# Shaping a nanobody against a bacterial monooxygenase

The target is a bacterial monooxygenase, or possibly one domain of it. The site is a surface of helices and loops, approached by the nanobody's binding loops, CDR1 to CDR3. The structures and binding changes described here are computed, not observed.

Target: MYCVMWTYQVPAELTKPAIQKQFTEVADRYPGIPGLIRKYFGFTEDGTSVIGIYLWTSKAAADEFYSPEWIAGVTHRWGAAPVKNEWEVTVVAESAEGKLVIN

Starting nanobody: QVQLQESGGGLVQPGGSLRLSCAASGLTSDDYVWSWYRQAPGKERELVATTDGLFGYNQYADSVKGRFTISRDNAKNTVSLQMNSLKPEDTAVYYCNLRVYYGFSYEDYWGQGTQVTVSS

This is the structural model for those sequences.
């Protein structure tokens, strides 16, 4: 498994409610993406940034999705290039279901 | 101003095929999602298939998976729906939809609808 986090600076003209509405509206685009297990949409507590956290089956699936076109599109939408952080996921603990997944 | 023009509906026997098409004029964005919806008499409109211009993936309603194929031609700003192995329950008015994202807002554009009738 492979995790990718994208951090976006919130443009001064956008409000949290407007961004939240857009998150809800675009969420339907993600079900069925090959190799995508889960995506989280979030805000930093100080409201200056938003976070997209993606859990992928593999790095290869992530790399295929984050095409140059995708990066250019999100850079244009947010007005600046987002910051990427990424890591291999080797263990998952599923507390609500009482499961432990070791990769 | 974005405008949509649909074509390709008609009457077909069960097991037959139809191809729907929709063309957009006035499109100036590359961040959009094409969808096909359908509405049978007395029923709510339901999503049939999507193709995401930026994400590059297609999605299908379970009822049409393996029978219907959505495709797009970005150079011509068109979407098509190939409908194979048609069943009487596929009878509906089919609508193309284009959702165009403008930063943090979007606009939905709709075709006028085209009738598909599957009847023996």

Numbering is sequential along each chain rather than following an antibody scheme. Every swap is made in the nanobody and compared with the template, the best design so far.

## Trial 1

Does D52N+R99L favour predicted binding or disfavour it? It disfavours it. Asp52 in CDR2 forms a salt bridge with the target's Arg29, while Arg99 in CDR3 only grazes the target's Glu25. The variant has no reliable pose. Losing the bridge is a plausible cause, but the swaps are not separated.

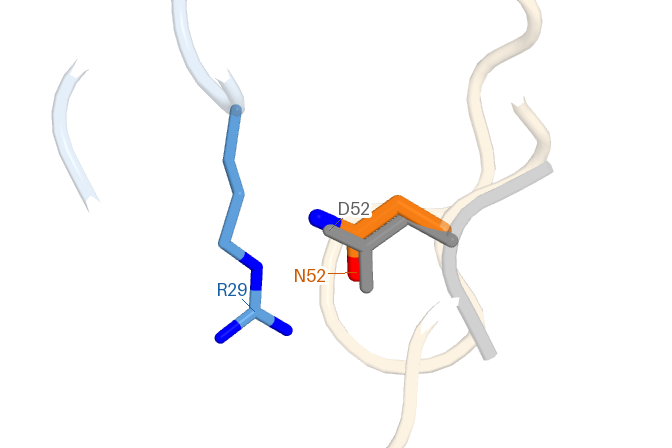
D52N beside the target's Arg29, with the old side chain gray, the new one orange and target residues blue. Throughout, dashed lines are the polar contacts of just the one model drawn; some don't hold up in repeat predictions, and the text doesn't count them.

## Trial 2

Can you say whether Y101L raises predicted binding? It doesn't; it lowers it. Tyr101 in CDR3 rests against the target's Val26 and Arg29. With leucine the placement becomes uncertain, suggesting that greasiness alone cannot replace tyrosine.

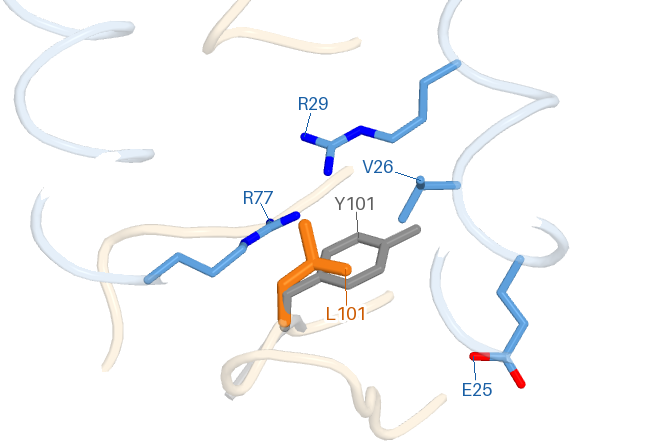
Y101L with the target's Glu25, Val26, Arg29 and Arg77.

## Trial 3

True or false: F104E changes predicted binding very little? True, so the template stays. Phe104 in CDR3 nestles among the target's Leu14, Ile19, Gln22, Arg77 and Trp78, whereas the glutamate variant cannot be placed reliably. The contacts don't explain the tie.

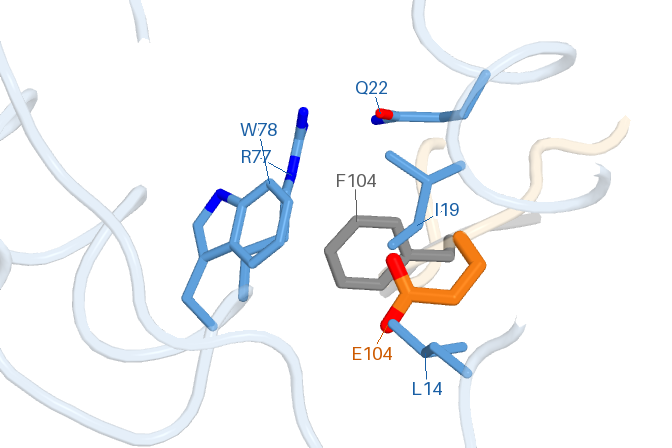
F104E with the target's Leu14, Ile19, Gln22, Arg77 and Trp78.

## Trial 4

Does Y101D help or hurt modelled binding? It hurts. Aspartate might seem a natural partner for the target's Arg29, yet no dependable pose emerges. A short acid probably cannot cover that residue and neighbouring Val26 as the ring does.

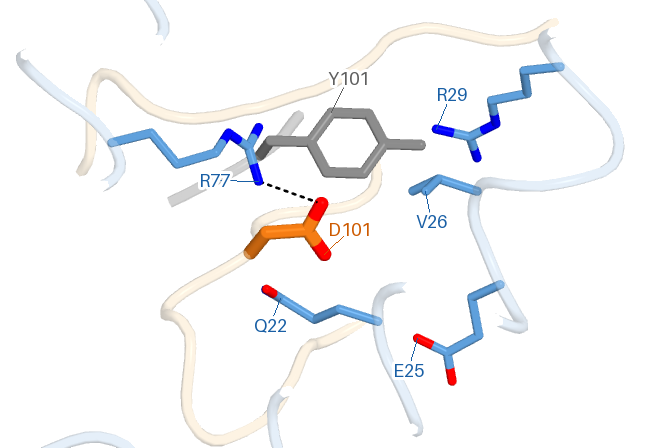
Y101D with the target's Gln22, Glu25, Val26, Arg29 and Arg77.

## Trial 5

Is Y101F+Y106F expected to raise binding? No, to lower it. These CDR3 tyrosines lean on the target, Tyr101 on Val26 and Arg29, and Tyr106 on Glu25. Removing both hydroxyls leaves the pose in doubt, so at least one may matter.

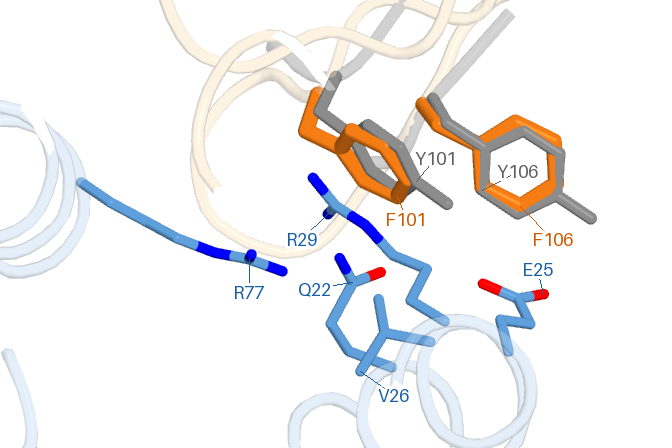
Y101F+Y106F with the target's Gln22, Glu25, Val26, Arg29 and Arg77.

## Trial 6

True or false: G103R barely alters predicted binding? False; it improves, and this becomes the template. Gly103 in CDR3 just brushes the target's Gln22 and Arg77. Arginine forms a salt bridge with the target's Glu13, lies against its Arg77 and makes backbone hydrogen bonds there, probably exploiting space glycine leaves empty. The binder's Leu54 also meets the target's Glu69, while Phe104 leaves the target's Ile19.

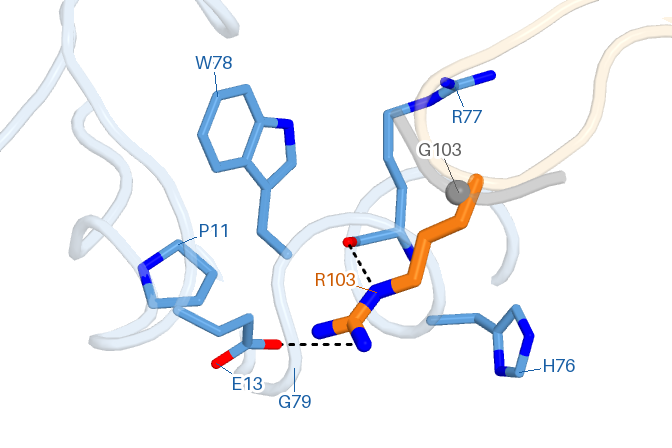
G103R with the target's Glu13, His76, Arg77 and Trp78.

## Trial 7

Does F55D favour computed binding or disfavour it? It disfavours it heavily. Phe55 in CDR2 sits among the target's Arg29, Tyr30, Ile33, Phe65 and Trp70. Aspartate yields no trustworthy pose, likely because it brings too little bulk and an unwelcome charge to a largely hydrophobic patch.

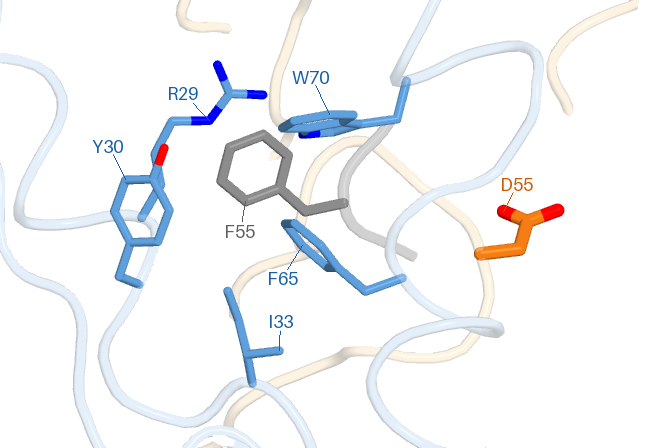
F55D with the target's Arg29, Tyr30, Ile33, Phe65 and Trp70.

## Trial 8

Can you say whether Y57H raises predicted binding? It does, and the swap is kept. Tyr57 in CDR2 hydrogen-bonds to the backbone of the target's Arg29 and covers its Gly32, Ile33 and Pro34. Histidine retains the bond but rests only on Ile33. The smaller ring may fit better, though the contacts don't show why.

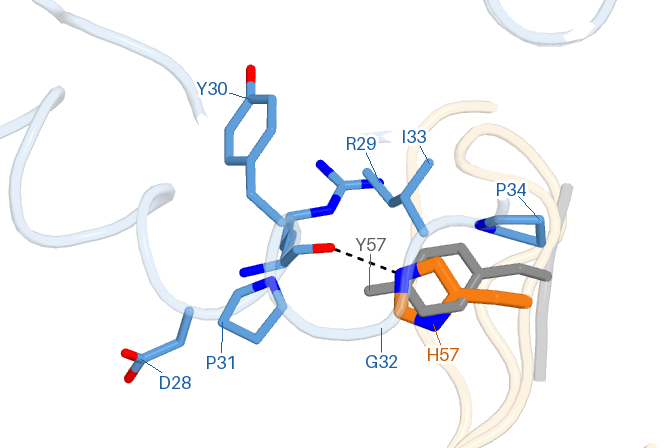
Y57H with the target's Arg29, Gly32, Ile33 and Pro34.

## Trial 9

True or false: F104K leaves modelled binding much the same? False; it deteriorates sharply. The ring's contacts with the target's Leu14, Gln22, Arg77 and Trp78 vanish. The nanobody adopts a different pose, with Lys104 making a backbone hydrogen bond to the target's Asp28. The ring seems to help hold this template in place.

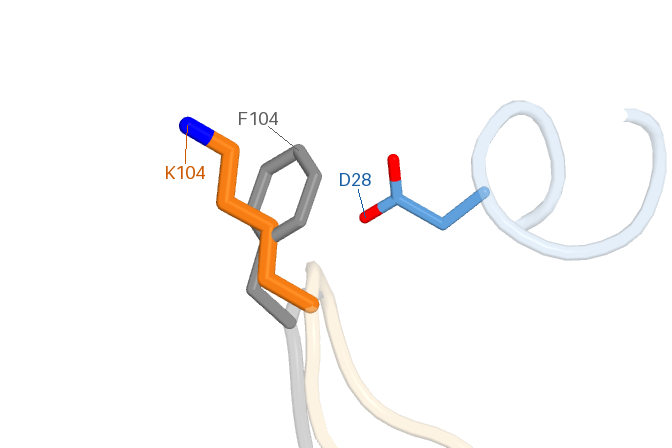
F104K with the target's Asp28.

## Trial 10

Does F55E help or hurt predicted binding? It hurts badly. Phe55 here touches the target's Arg29, Tyr30, Ile33 and Phe65, and with glutamate the placement is unresolved. Extra length evidently does not make an acid suit this patch.

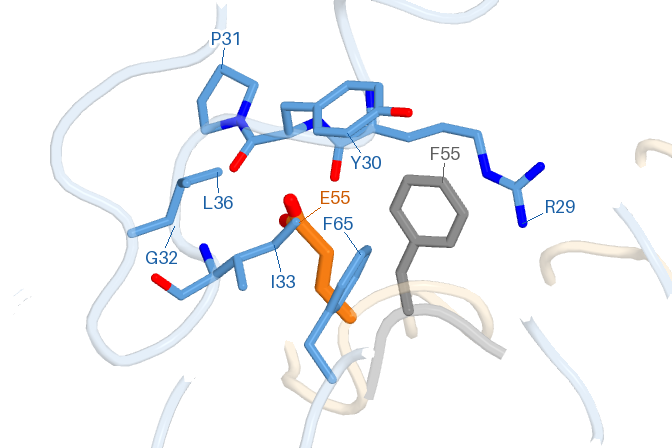
F55E with the target's Arg29, Tyr30, Ile33 and Phe65.

## Trial 11

Is D31E+Y102L expected to raise binding? It is, and both swaps join the template. Glu31 in CDR1 preserves aspartate's salt bridges to the target's Arg29 and Arg77, and Leu102 in CDR3 preserves tyrosine's backbone hydrogen bond to that Arg77. The binder's His57 gains contact with the target's Gly32, and Gln59 bonds to the backbone of the target's Asp28, while Val33 leaves Arg29. A subtle reseating may be responsible, but neither swap can be credited alone.

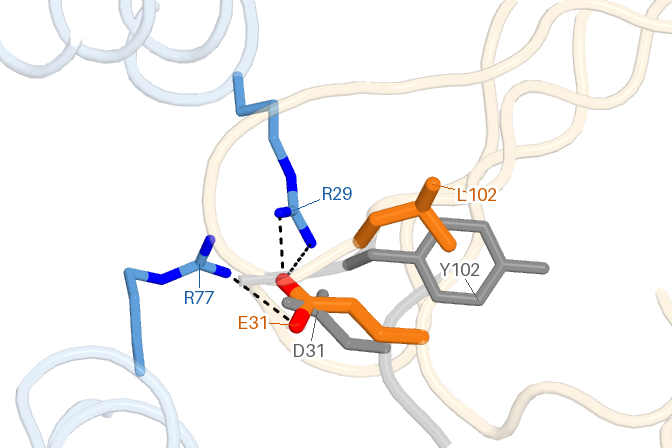
D31E+Y102L with the target's Arg29 and Arg77.

## Trial 12

True or false: on this template, F104E changes predicted binding very little? False; it falls steeply. Replacing the ring that lies against the target's Leu14, Gln22, Arg77 and Trp78 again leaves no reliable pose. The same swap tied in trial 3, so its cost appears to depend on the surrounding design.

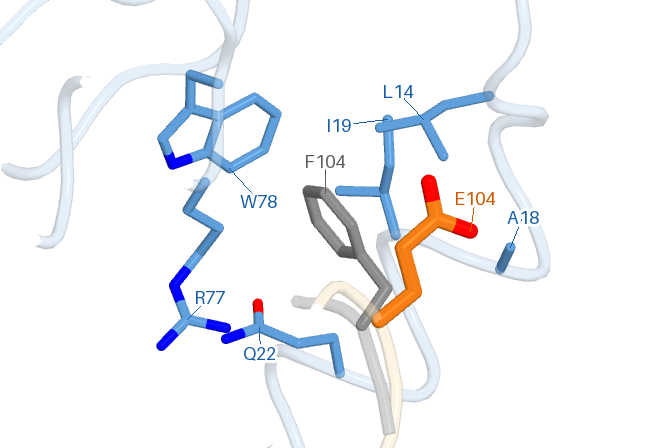
F104E with the target's Leu14, Gln22, Arg77 and Trp78.

## Trial 13

Does H57E favour modelled binding or disfavour it? It strongly disfavours it. His57 bonds to the backbone of the target's Arg29 and lies on its Gly32 and Ile33; the glutamate variant has no convincing placement. Tyrosine and histidine both offer a ring and a hydrogen-bond donor, and glutamate's side chain probably suffers for lacking them.

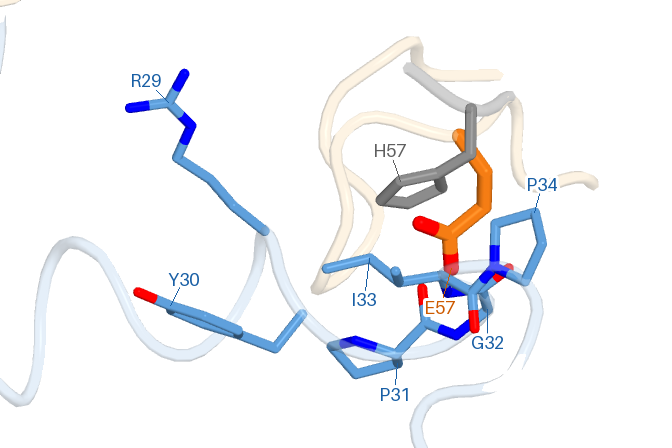
H57E with the target's Arg29, Gly32 and Ile33.

## Trial 14

Can you say whether F55S raises predicted binding? It doesn't; it lowers it greatly. Of phenylalanine's target partners, Arg29, Tyr30, Ile33 and Phe65, serine only skims Phe65. The binder's Val33 regains the target's Arg29, but His57 loses its hydrogen bond there. Since serine is neutral, lost packing seems costly even without added charge.

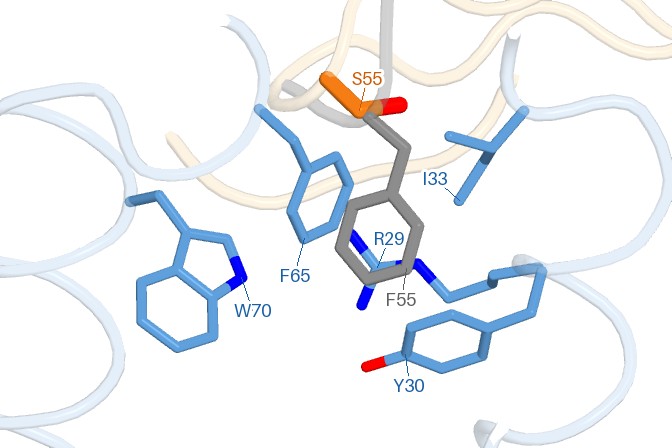
F55S with the target's Arg29, Tyr30, Ile33, Phe65 and Trp70.

## Trial 15

True or false: D52P hardly affects computed binding? False; it drops sharply, and the pose becomes uncertain. Proline cannot make aspartate's salt bridge to the target's Arg29 and may also distort CDR2. Together with trial 1, this suggests the acid matters.

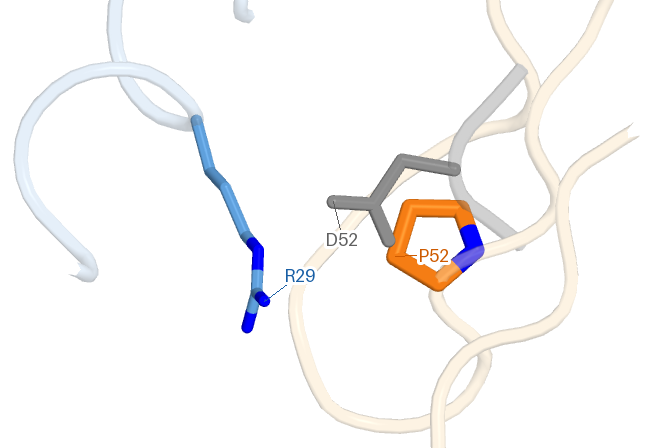
D52P with the target's Arg29.

## Trial 16

Does F55E favour predicted binding on the current template, or disfavour it? It again disfavours it severely. With the ring gone from the target's Arg29, Tyr30, Ile33 and Phe65, no dependable pose appears. The swaps kept since trial 10 apparently cannot compensate.

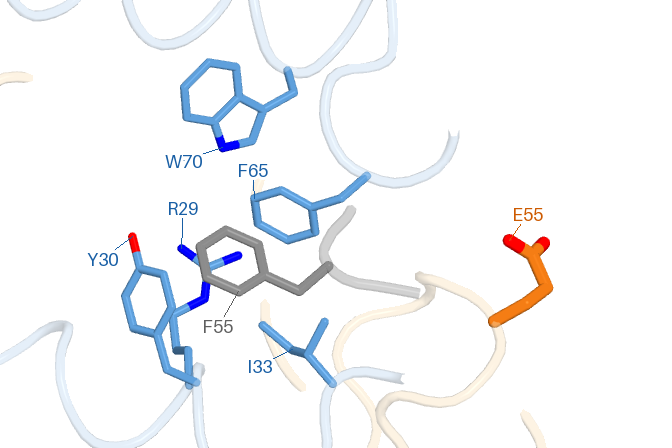
F55E with the target's Arg29, Tyr30, Ile33, Phe65 and Trp70.

## Trial 17

Is Y101V expected to raise binding? No, to lower it substantially. Valine gives no settled pose and is probably too short to span the target's Val26 and Arg29 as tyrosine does.

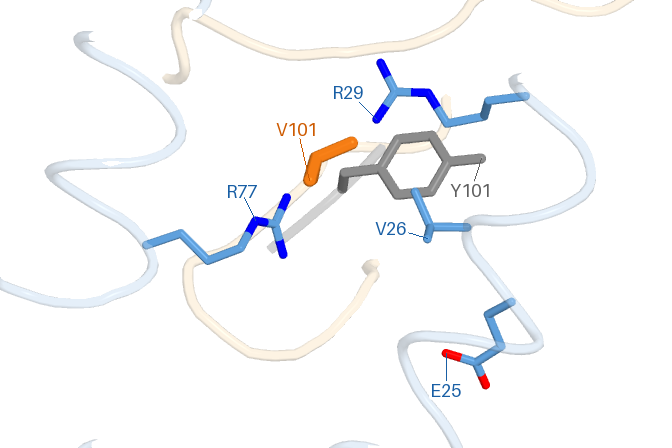
Y101V with the target's Glu25, Val26, Arg29 and Arg77.

## Trial 18

True or false: G53R makes little difference to predicted binding? False; it improves, and the swap is kept. Neither glycine nor arginine at this CDR2 position touches the target consistently. However, the binder's Val33 regains the target's Arg29, Phe55 regains its Trp70, and His57 adds a hydrogen bond to the backbone of its Pro31. The benefit may be indirect, through the loop's shape.

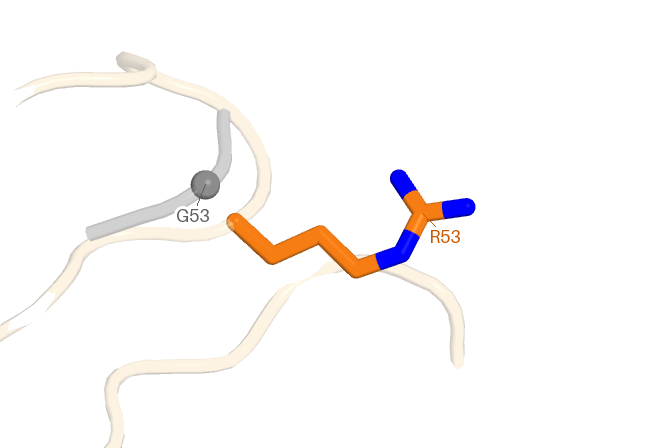
G53R, with no target residue close enough to be drawn.

## What this target wants

The best design carries D31E+G53R+Y57H+Y102L+G103R. It is predicted to bind far better than the start, with a confidently modelled interface.

Final nanobody: QVQLQESGGGLVQPGGSLRLSCAASGLTSDEYVWSWYRQAPGKERELVATTDRLFGHNQYADSVKGRFTISRDNAKNTVSLQMNSLKPEDTAVYYCNLRVYLRFSYEDYWGQGTQVTVSS

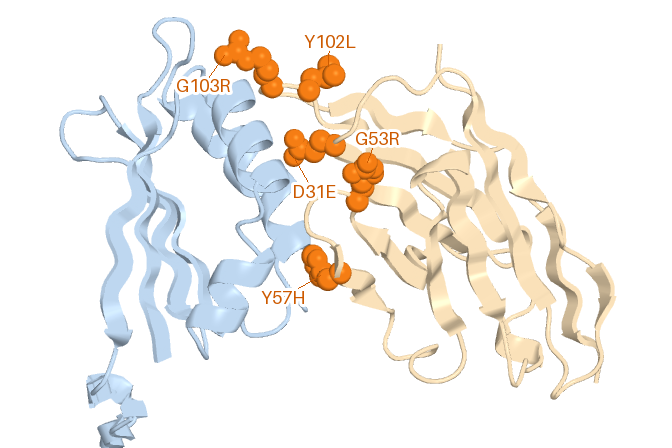
The whole final complex, target pale blue and binder pale orange, with side chains that differ from the start as orange spheres.

The predictions favour binder acids at 31 and 52, both pairing with the target's Arg29, and the first also with its Arg77. They favour aromatic packing too: the binder's Phe55 in the patch around the target's Tyr30, Ile33, Phe65 and Trp70, Tyr101 over the target's Val26 and Arg29, and Phe104 beside its Leu14 and Trp78.

Around these anchors, the models prefer histidine at binder position 57, bonding to the target's backbone, and arginine at 103, which finally engages the target's His76 and Arg77 without the earlier Glu13 bridge. Arg53 appears to help indirectly.

The predictions argue against small or acidic residues at 55, aliphatic or acidic ones at 101, glutamate at 57, proline at 52 and, in the improved designs, charge at 104. Although the target presents arginines here, trading a binder ring for an acid never improves predicted binding in these trials.